# Designing a minibinder for a truncated hemoglobin

The target was a bacterial group 1 truncated hemoglobin.

Target sequence: MSSLFERIGGKPAVEAAVDLFYEKVLADNRIKHFFEGVDMKRQANHQKMFLTYAFGGAPNYPGKSMRQAHQRLVDDLGLTDEHFDAVIENLGATLKELGVADDRIGEAAAIAESTRNDVLCR

Starting binder: EESVREFFQSLSPSSLKRFAKVLIAYVFFRIAFAAFSDDEDFFEGFEEFSELLEGFYRFLEENEDYYEEEEEQ

In silico complex, binder last:
């Protein structure tokens, strides 16, 4: 049975948005250095693995897991408020390019902002 | 491209907010993915992040049946 999500192309739309957001991040001088030194073939293979696994599903969860993943970014890569700010700006730019109205972009950015302390492990 | 824009313009505010969380998690996971070469660390983070993304897709599927009803609000 196909859902409305599937009938309106939701999965390809989500994939396109994810790719667009990532491309903006890679072009941002404030944060792109986190990705420097990575072989482009390795990066493409990791993206394939991520998408394959994400759409294949697995039963594991939840918010504790998000904090543990981000702890390594803070401790090993030096993730700071400045980097989070850059990501939020690119999120907004992504949604704007996707045609989302400015007031909705603001609401989405506020929700993303609420994750700041969890992402920065504080 | 036009269907992508239509999809995101049609999302309810709550779905868009959830998607914003997914995008944030995705980018920071990609940073970790790019930086850490140890498969053990990667698999640990990747599994946990992929469950969040799967939860988002499941939420969208469950709420699709009520998109118009929610907007009728």

Every structure and binding outcome here was computed, and none was measured.

## Hydrophobic contacts across the three helices

Phe7Pro + Phe46Tyr + Glu64Arg left the design a weaker predicted binder than the starting sequence, which served as the first reference. Phe7, in the binder's first helix, had nestled among the target's Phe5, Ile8, Gly10, Ala13 and Val14. Binder Phe46 had touched target Met49, Phe50 and Tyr53, and Glu64 the target's Leu4. The variant could not be placed reliably. Proline is a plausible culprit, since it removes the aromatic ring and disrupts helices, but it was not tested alone.

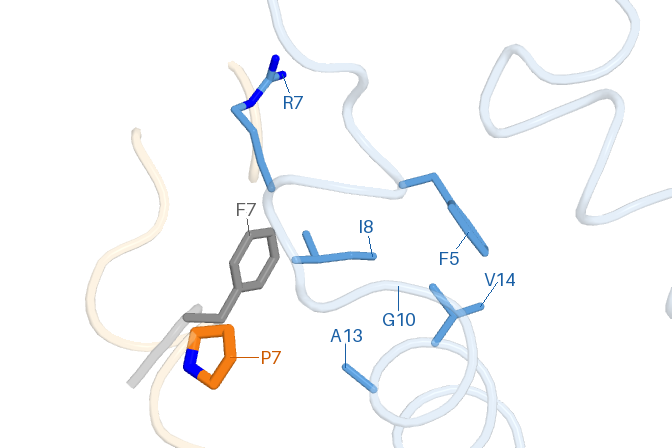
Phe7Pro beside target Phe5, Ile8, Ala13 and Val14, with the old side chain gray, the new one orange and target residues blue. These views use one predicted model apiece and draw its polar contacts as dashes; only those that persist from model to model count as bonds in the text.

Predicted binding with Val27His + Phe33Ser worsened. In the second helix, Val27 had sat against the target's Phe21, Val25 and Val87, while Phe33 leaned on target His46. Again no convincing complex emerged. A polar histidine probably suited that greasy patch poorly, though losing the ring at position 33 may also have mattered.

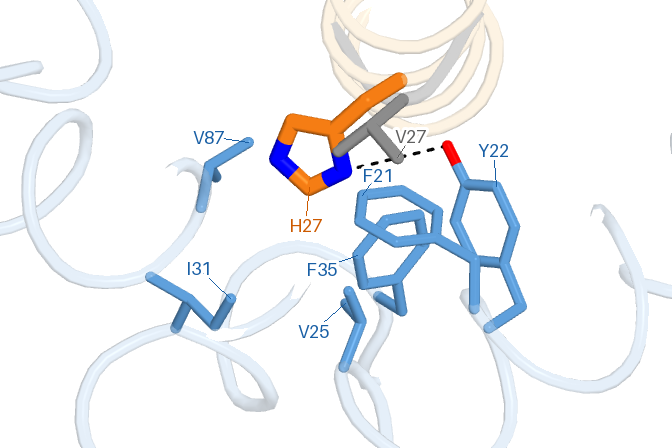
Val27His among target Phe21, Val25, Phe35 and Val87.

Against the reference, Phe46Lys + Tyr57Met + Glu64Met was predicted to be about equivalent and was not kept. Positions 46 and 64 lost steady contact with the target. Met57 still touched target Phe5 but exchanged Phe55 for Lys11 and Val14. The binder's Phe46 therefore seemed dispensable, at least in this combination.

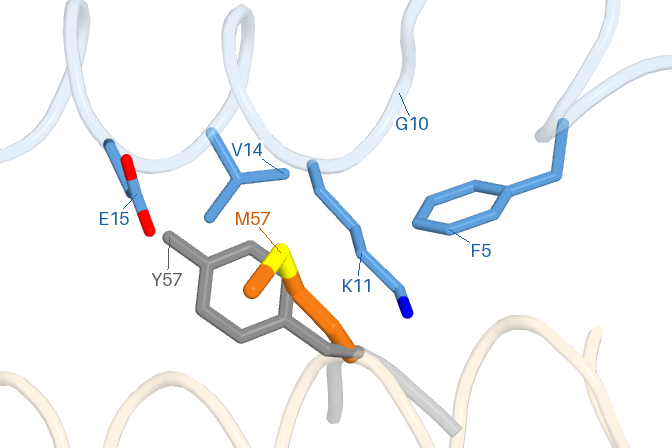
Tyr57Met near target Phe5, Lys11 and Val14, with the old binder overlaid on the new pose.

Val27Tyr + Glu44Asn + Phe46Val made for a weaker predicted binder, with no dependable placement on the target. Glu44 had made no lasting contact, and position 46 had just tolerated lysine. Suspicion thus fell on position 27, where tyrosine may have been too bulky for the space by target Phe21, Val25 and Val87, although the mutations were not separated.

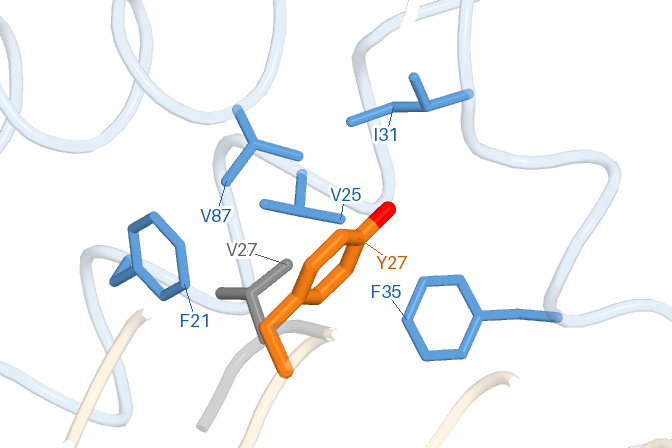
Val27Tyr beside target Phe21, Val25, Phe35 and Val87.

## The third helix

Modelled binding with Phe46Leu held, and the reference stayed. Leucine met the same target residues as phenylalanine had: Met49, Phe50 and Tyr53. This patch apparently accepted an aliphatic side chain as readily as a ring.

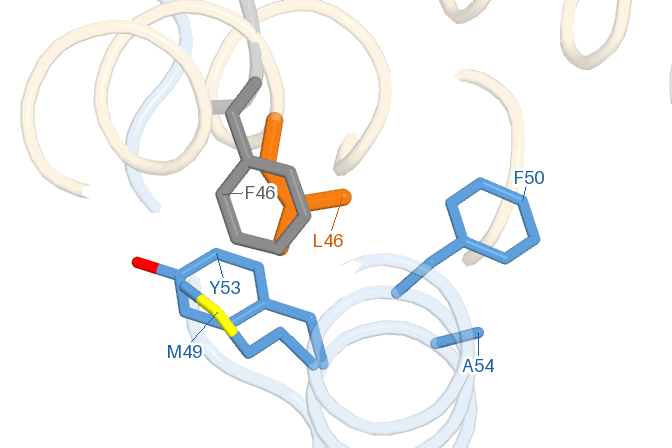
Phe46Leu against target Met49, Phe50 and Tyr53.

Compared with the reference, Glu51Ser + Glu61Thr came out about level in the predictions and was set aside. Glu51 had only grazed target Asn60 and Tyr61, and serine found no regular partner. Thr61 kept the contact with target Phe5 while removing a negative charge near target Glu6, but easing that repulsion brought no evident net gain.

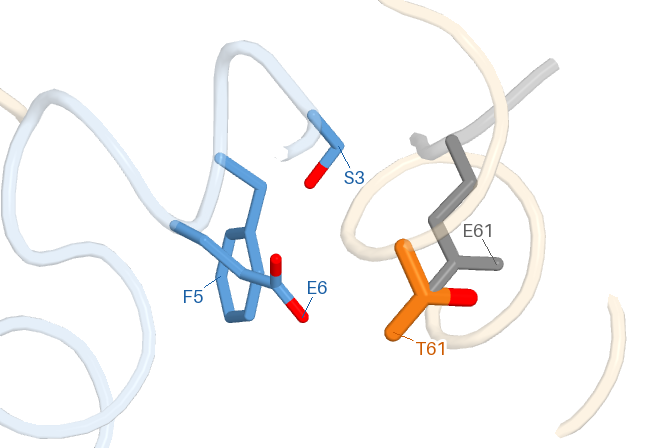
Glu61Thr near target Ser3, Phe5 and Glu6.

## The second helix and its flanking loops

Arg30Lys left the design an equally good predicted binder and was not carried forward. Arginine had hydrogen-bonded to target Tyr22 and touched Gln47. The shorter lysine kept the positive charge and lay against target Tyr22 and Phe35 without that bond, suggesting the bond was not essential.

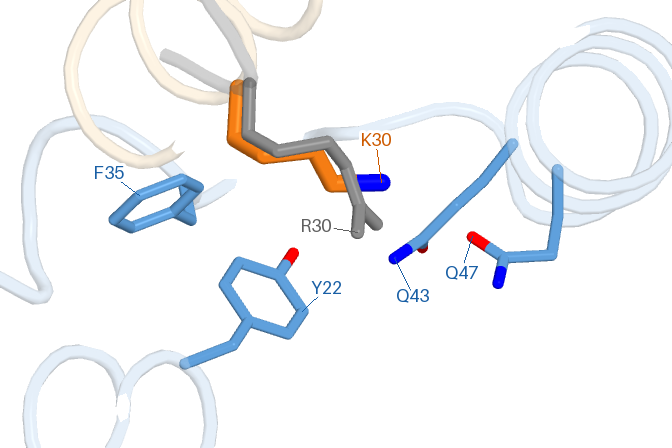
Arg30Lys among target Tyr22, Phe35 and Gln47.

Computed binding with Leu11Glu + Ser37Gln + Leu60Ile declined. Leu11 had made a backbone hydrogen bond to target Arg104, Ser37 had brushed target Arg42, and Leu60 had rested on target Phe5. The variant's position was too uncertain to show which mutation did the harm.

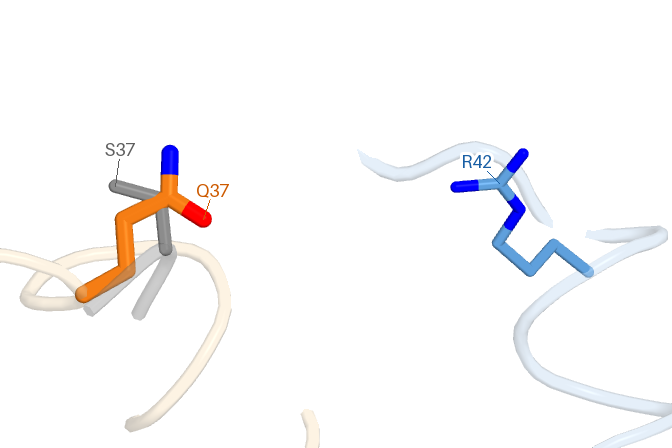
Ser37Gln next to target Arg42.

Set against the reference, Phe28Tyr + Phe36Tyr was predicted to bind better and became the new reference. The binder shifted on the target. Tyr28 lost touch with target Leu73 but kept His70, Leu79, Phe84, Val87 and Val119. Where Phe36 had lain against target Arg72 and Asp76, Tyr36 touched target Leu73 and hydrogen-bonded to Asp76. Tyrosine adds a polar tip to an aromatic ring, which may suit places where greasy and polar residues meet, but neither mutation could claim the gain alone.

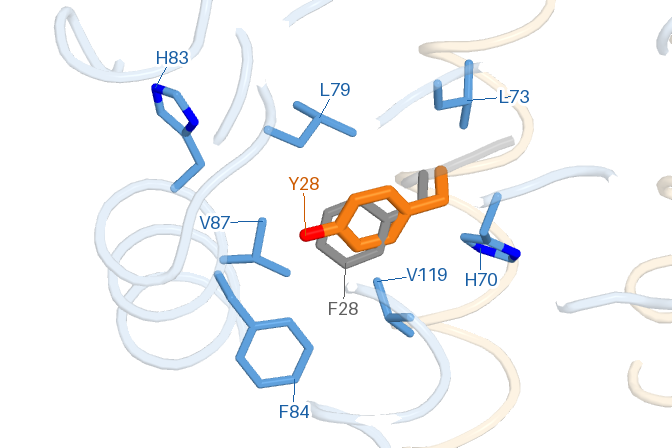
Phe28Tyr among target His70, Leu73, Leu79, Phe84, Val87 and Val119.

Lys17Glu produced a weaker predicted binder. Both side chains touched target Ile111, but glutamate brought a negative charge close to target Glu107. That repulsion likely outweighed a new salt bridge between binder Asp38 and target Arg42.

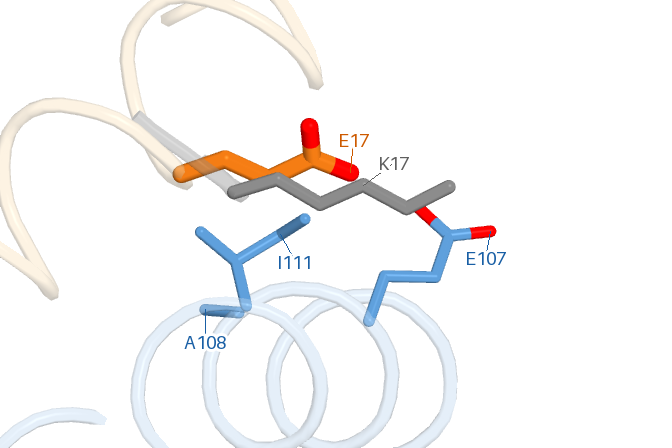
Lys17Glu beside target Glu107, Ala108 and Ile111.

## The N-terminus and the patch around target Tyr22

Predicted binding with Glu2Met improved greatly, and this variant became the reference. Glu2 had had no stable partner, whereas Met2 settled against target Ile8 and formed a backbone-to-backbone hydrogen bond with it. The flexible, nonpolar side chain probably helped fasten a loose end of the binder. The gain came even though binder Arg30 lost its hydrogen bond to target Tyr22.

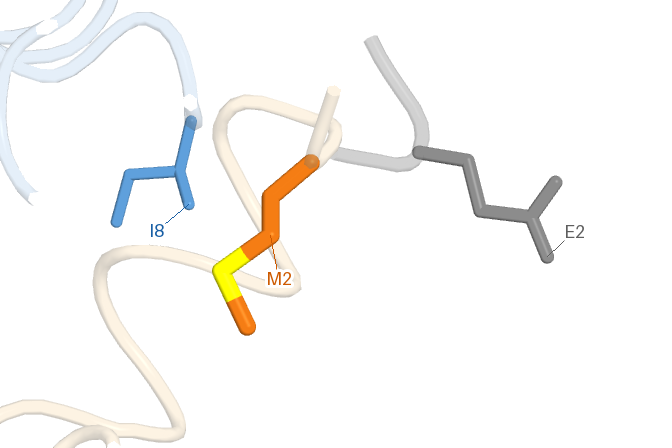
Glu2Met beside target Ile8, with the old binder overlaid on the new pose.

Relative to this reference, Glu1Ser + Arg30Lys + Phe46Lys fared worse in the predictions. The pose moved, Ser1 only skimmed the target's Ile8 where Glu1 had rested on it, and position 46 let go of target Tyr53. Lys30 kept arginine's contacts with target Tyr22 and Phe35. Both lysines had been tolerated in earlier variants, so their effects may have depended on the surrounding design.

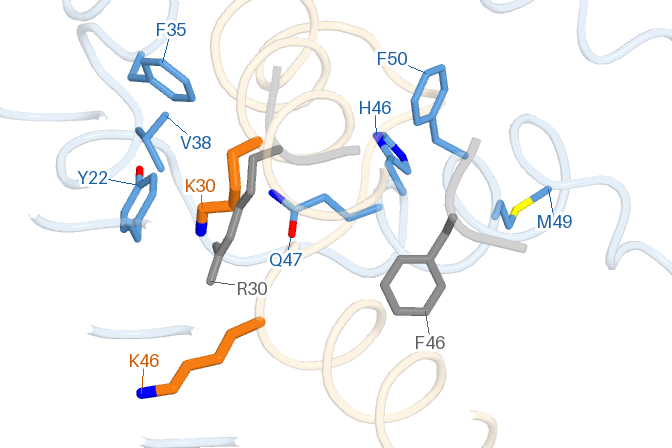
Arg30Lys and Phe46Lys with target Tyr22, Phe35, His46, Met49 and Phe50.

Val4Pro left a weaker binder in the models. Proline touched target Ala13 and Ala16 just as valine had, so the contacts did not explain the drop. Proline's constrained backbone may have disturbed the first helix.

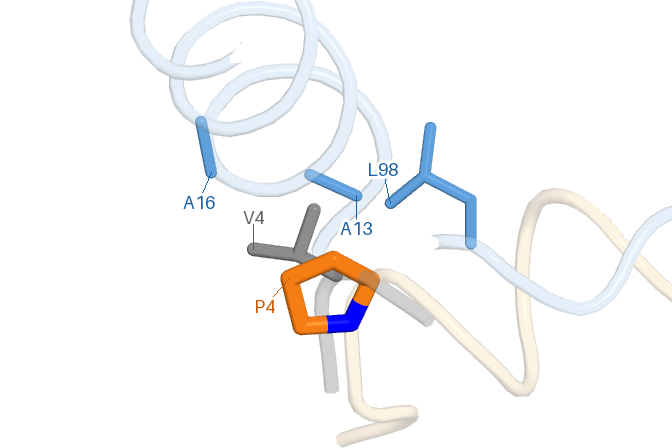
Val4Pro near target Ala13, Ala16 and Leu98.

Expected binding with Arg30Lys, now tried alone on the Met2 reference, worsened. Lysine preserved the contacts with target Tyr22 and Phe35 and even added a hydrogen bond to target His46, while binder Glu48 parted from target Met66. These changes offered no clear reason why a once-neutral mutation now carried a cost.

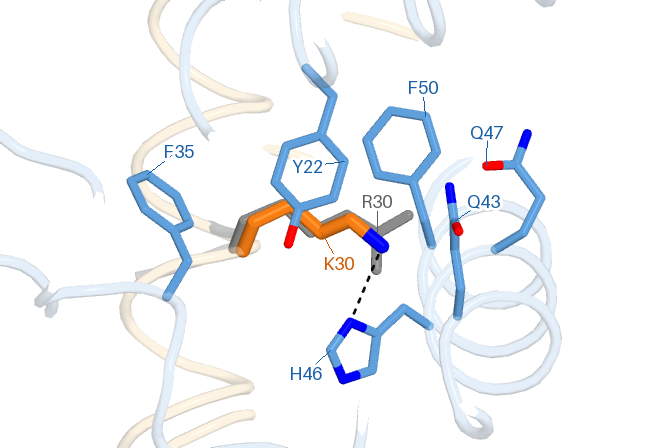
Arg30Lys among target Tyr22, Phe35 and His46.

## Around target His70, and the binder's ends

Next to the reference, Tyr28Phe + Glu64Leu was computed to be worse. In the reference, Tyr28 reached both His70 and Leu73 of the target, and phenylalanine reached neither. Leu64 touched target Phe5 but gave up glutamate's hydrogen bond to the backbone of target Leu4. The result fitted a useful role for Tyr28, though either mutation could have been responsible.

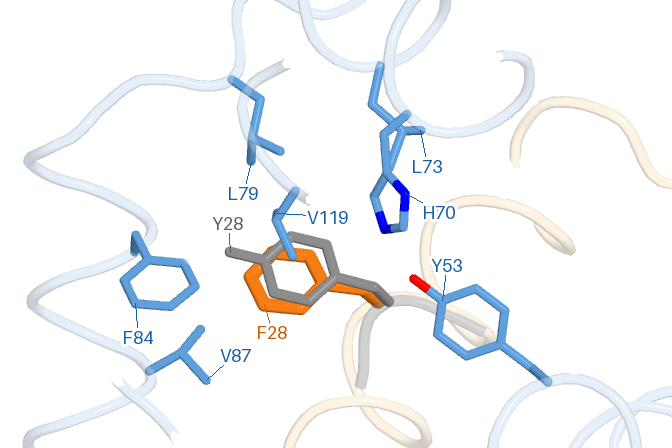
Tyr28Phe among target His70, Leu73, Leu79, Phe84, Val87 and Val119.

Glu1Ser + Gly45Tyr + Tyr67Glu made the design a stronger predicted binder and was kept. Gly45 had scarcely reached the target's Met66 and Ala69. Tyr45 lay against both, as well as target His70 and Leu73, and hydrogen-bonded to the backbones of Ala69 and His70 and to the His70 side chain. Meanwhile, position 1 released target Ile8, and position 67 released target Leu4 and Ile8. Filling the space beside glycine was the likeliest source of the gain, though no variant isolated it.

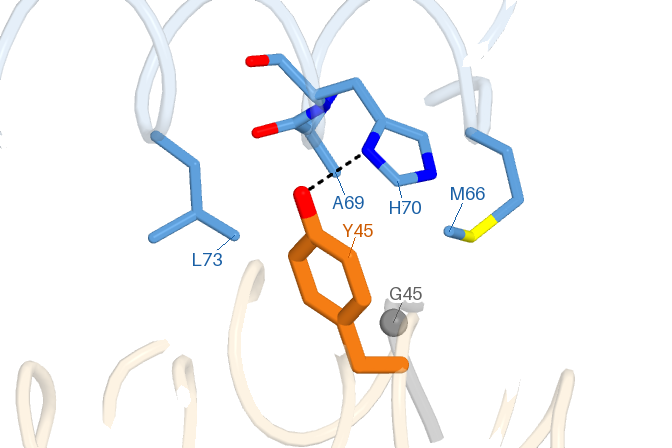
Gly45Tyr against target Met66, Ala69, His70 and Leu73.

## The whole interface

That last variant was the best overall, with a confidently modelled interface and far better predicted binding than the start. It carried Glu1Ser + Glu2Met + Phe28Tyr + Phe36Tyr + Gly45Tyr + Tyr67Glu.

Final binder: SMSVREFFQSLSPSSLKRFAKVLIAYVYFRIAFAAYSDDEDFFEYFEEFSELLEGFYRFLEENEDYEEEEEEQ

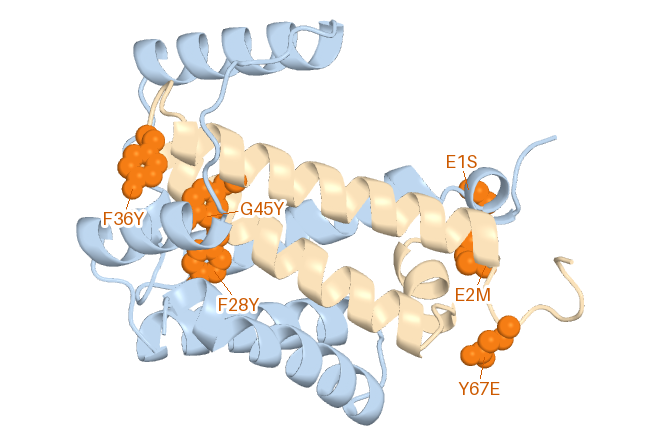
The final complex, with the target pale blue, the binder pale orange and side chains that differ from the start as orange spheres.

## What this target wants

The predictions favored a broad hydrophobic face with polar contacts around it. The binder's Phe7 and Phe8 covered the target around Ala13 and Val14, while Leu23, Ile24, Val27 and Ile31 met nonpolar target residues including Phe21, Phe35, Val87 and Leu91. Most of these binder positions were never mutated, so their roles rest on modelled contacts.

The clearest single gain came from methionine at binder position 2, beside target Ile8. The predictions also favored tyrosines at 28, 36 and 45, combining aromatic packing with, at 36 and 45, hydrogen bonds to the target between Ala69 and Asp76. Each arrived alongside other mutations. Arginine was the safer choice at binder position 30, while 46 accepted leucine as well as phenylalanine.

The predictions argued against a negative charge at binder position 17, near target Glu107, and against proline at 4. Less directly, they disfavored proline at 7 and bulky, polar rings at 27, where a compact hydrophobic side chain appeared to fit best.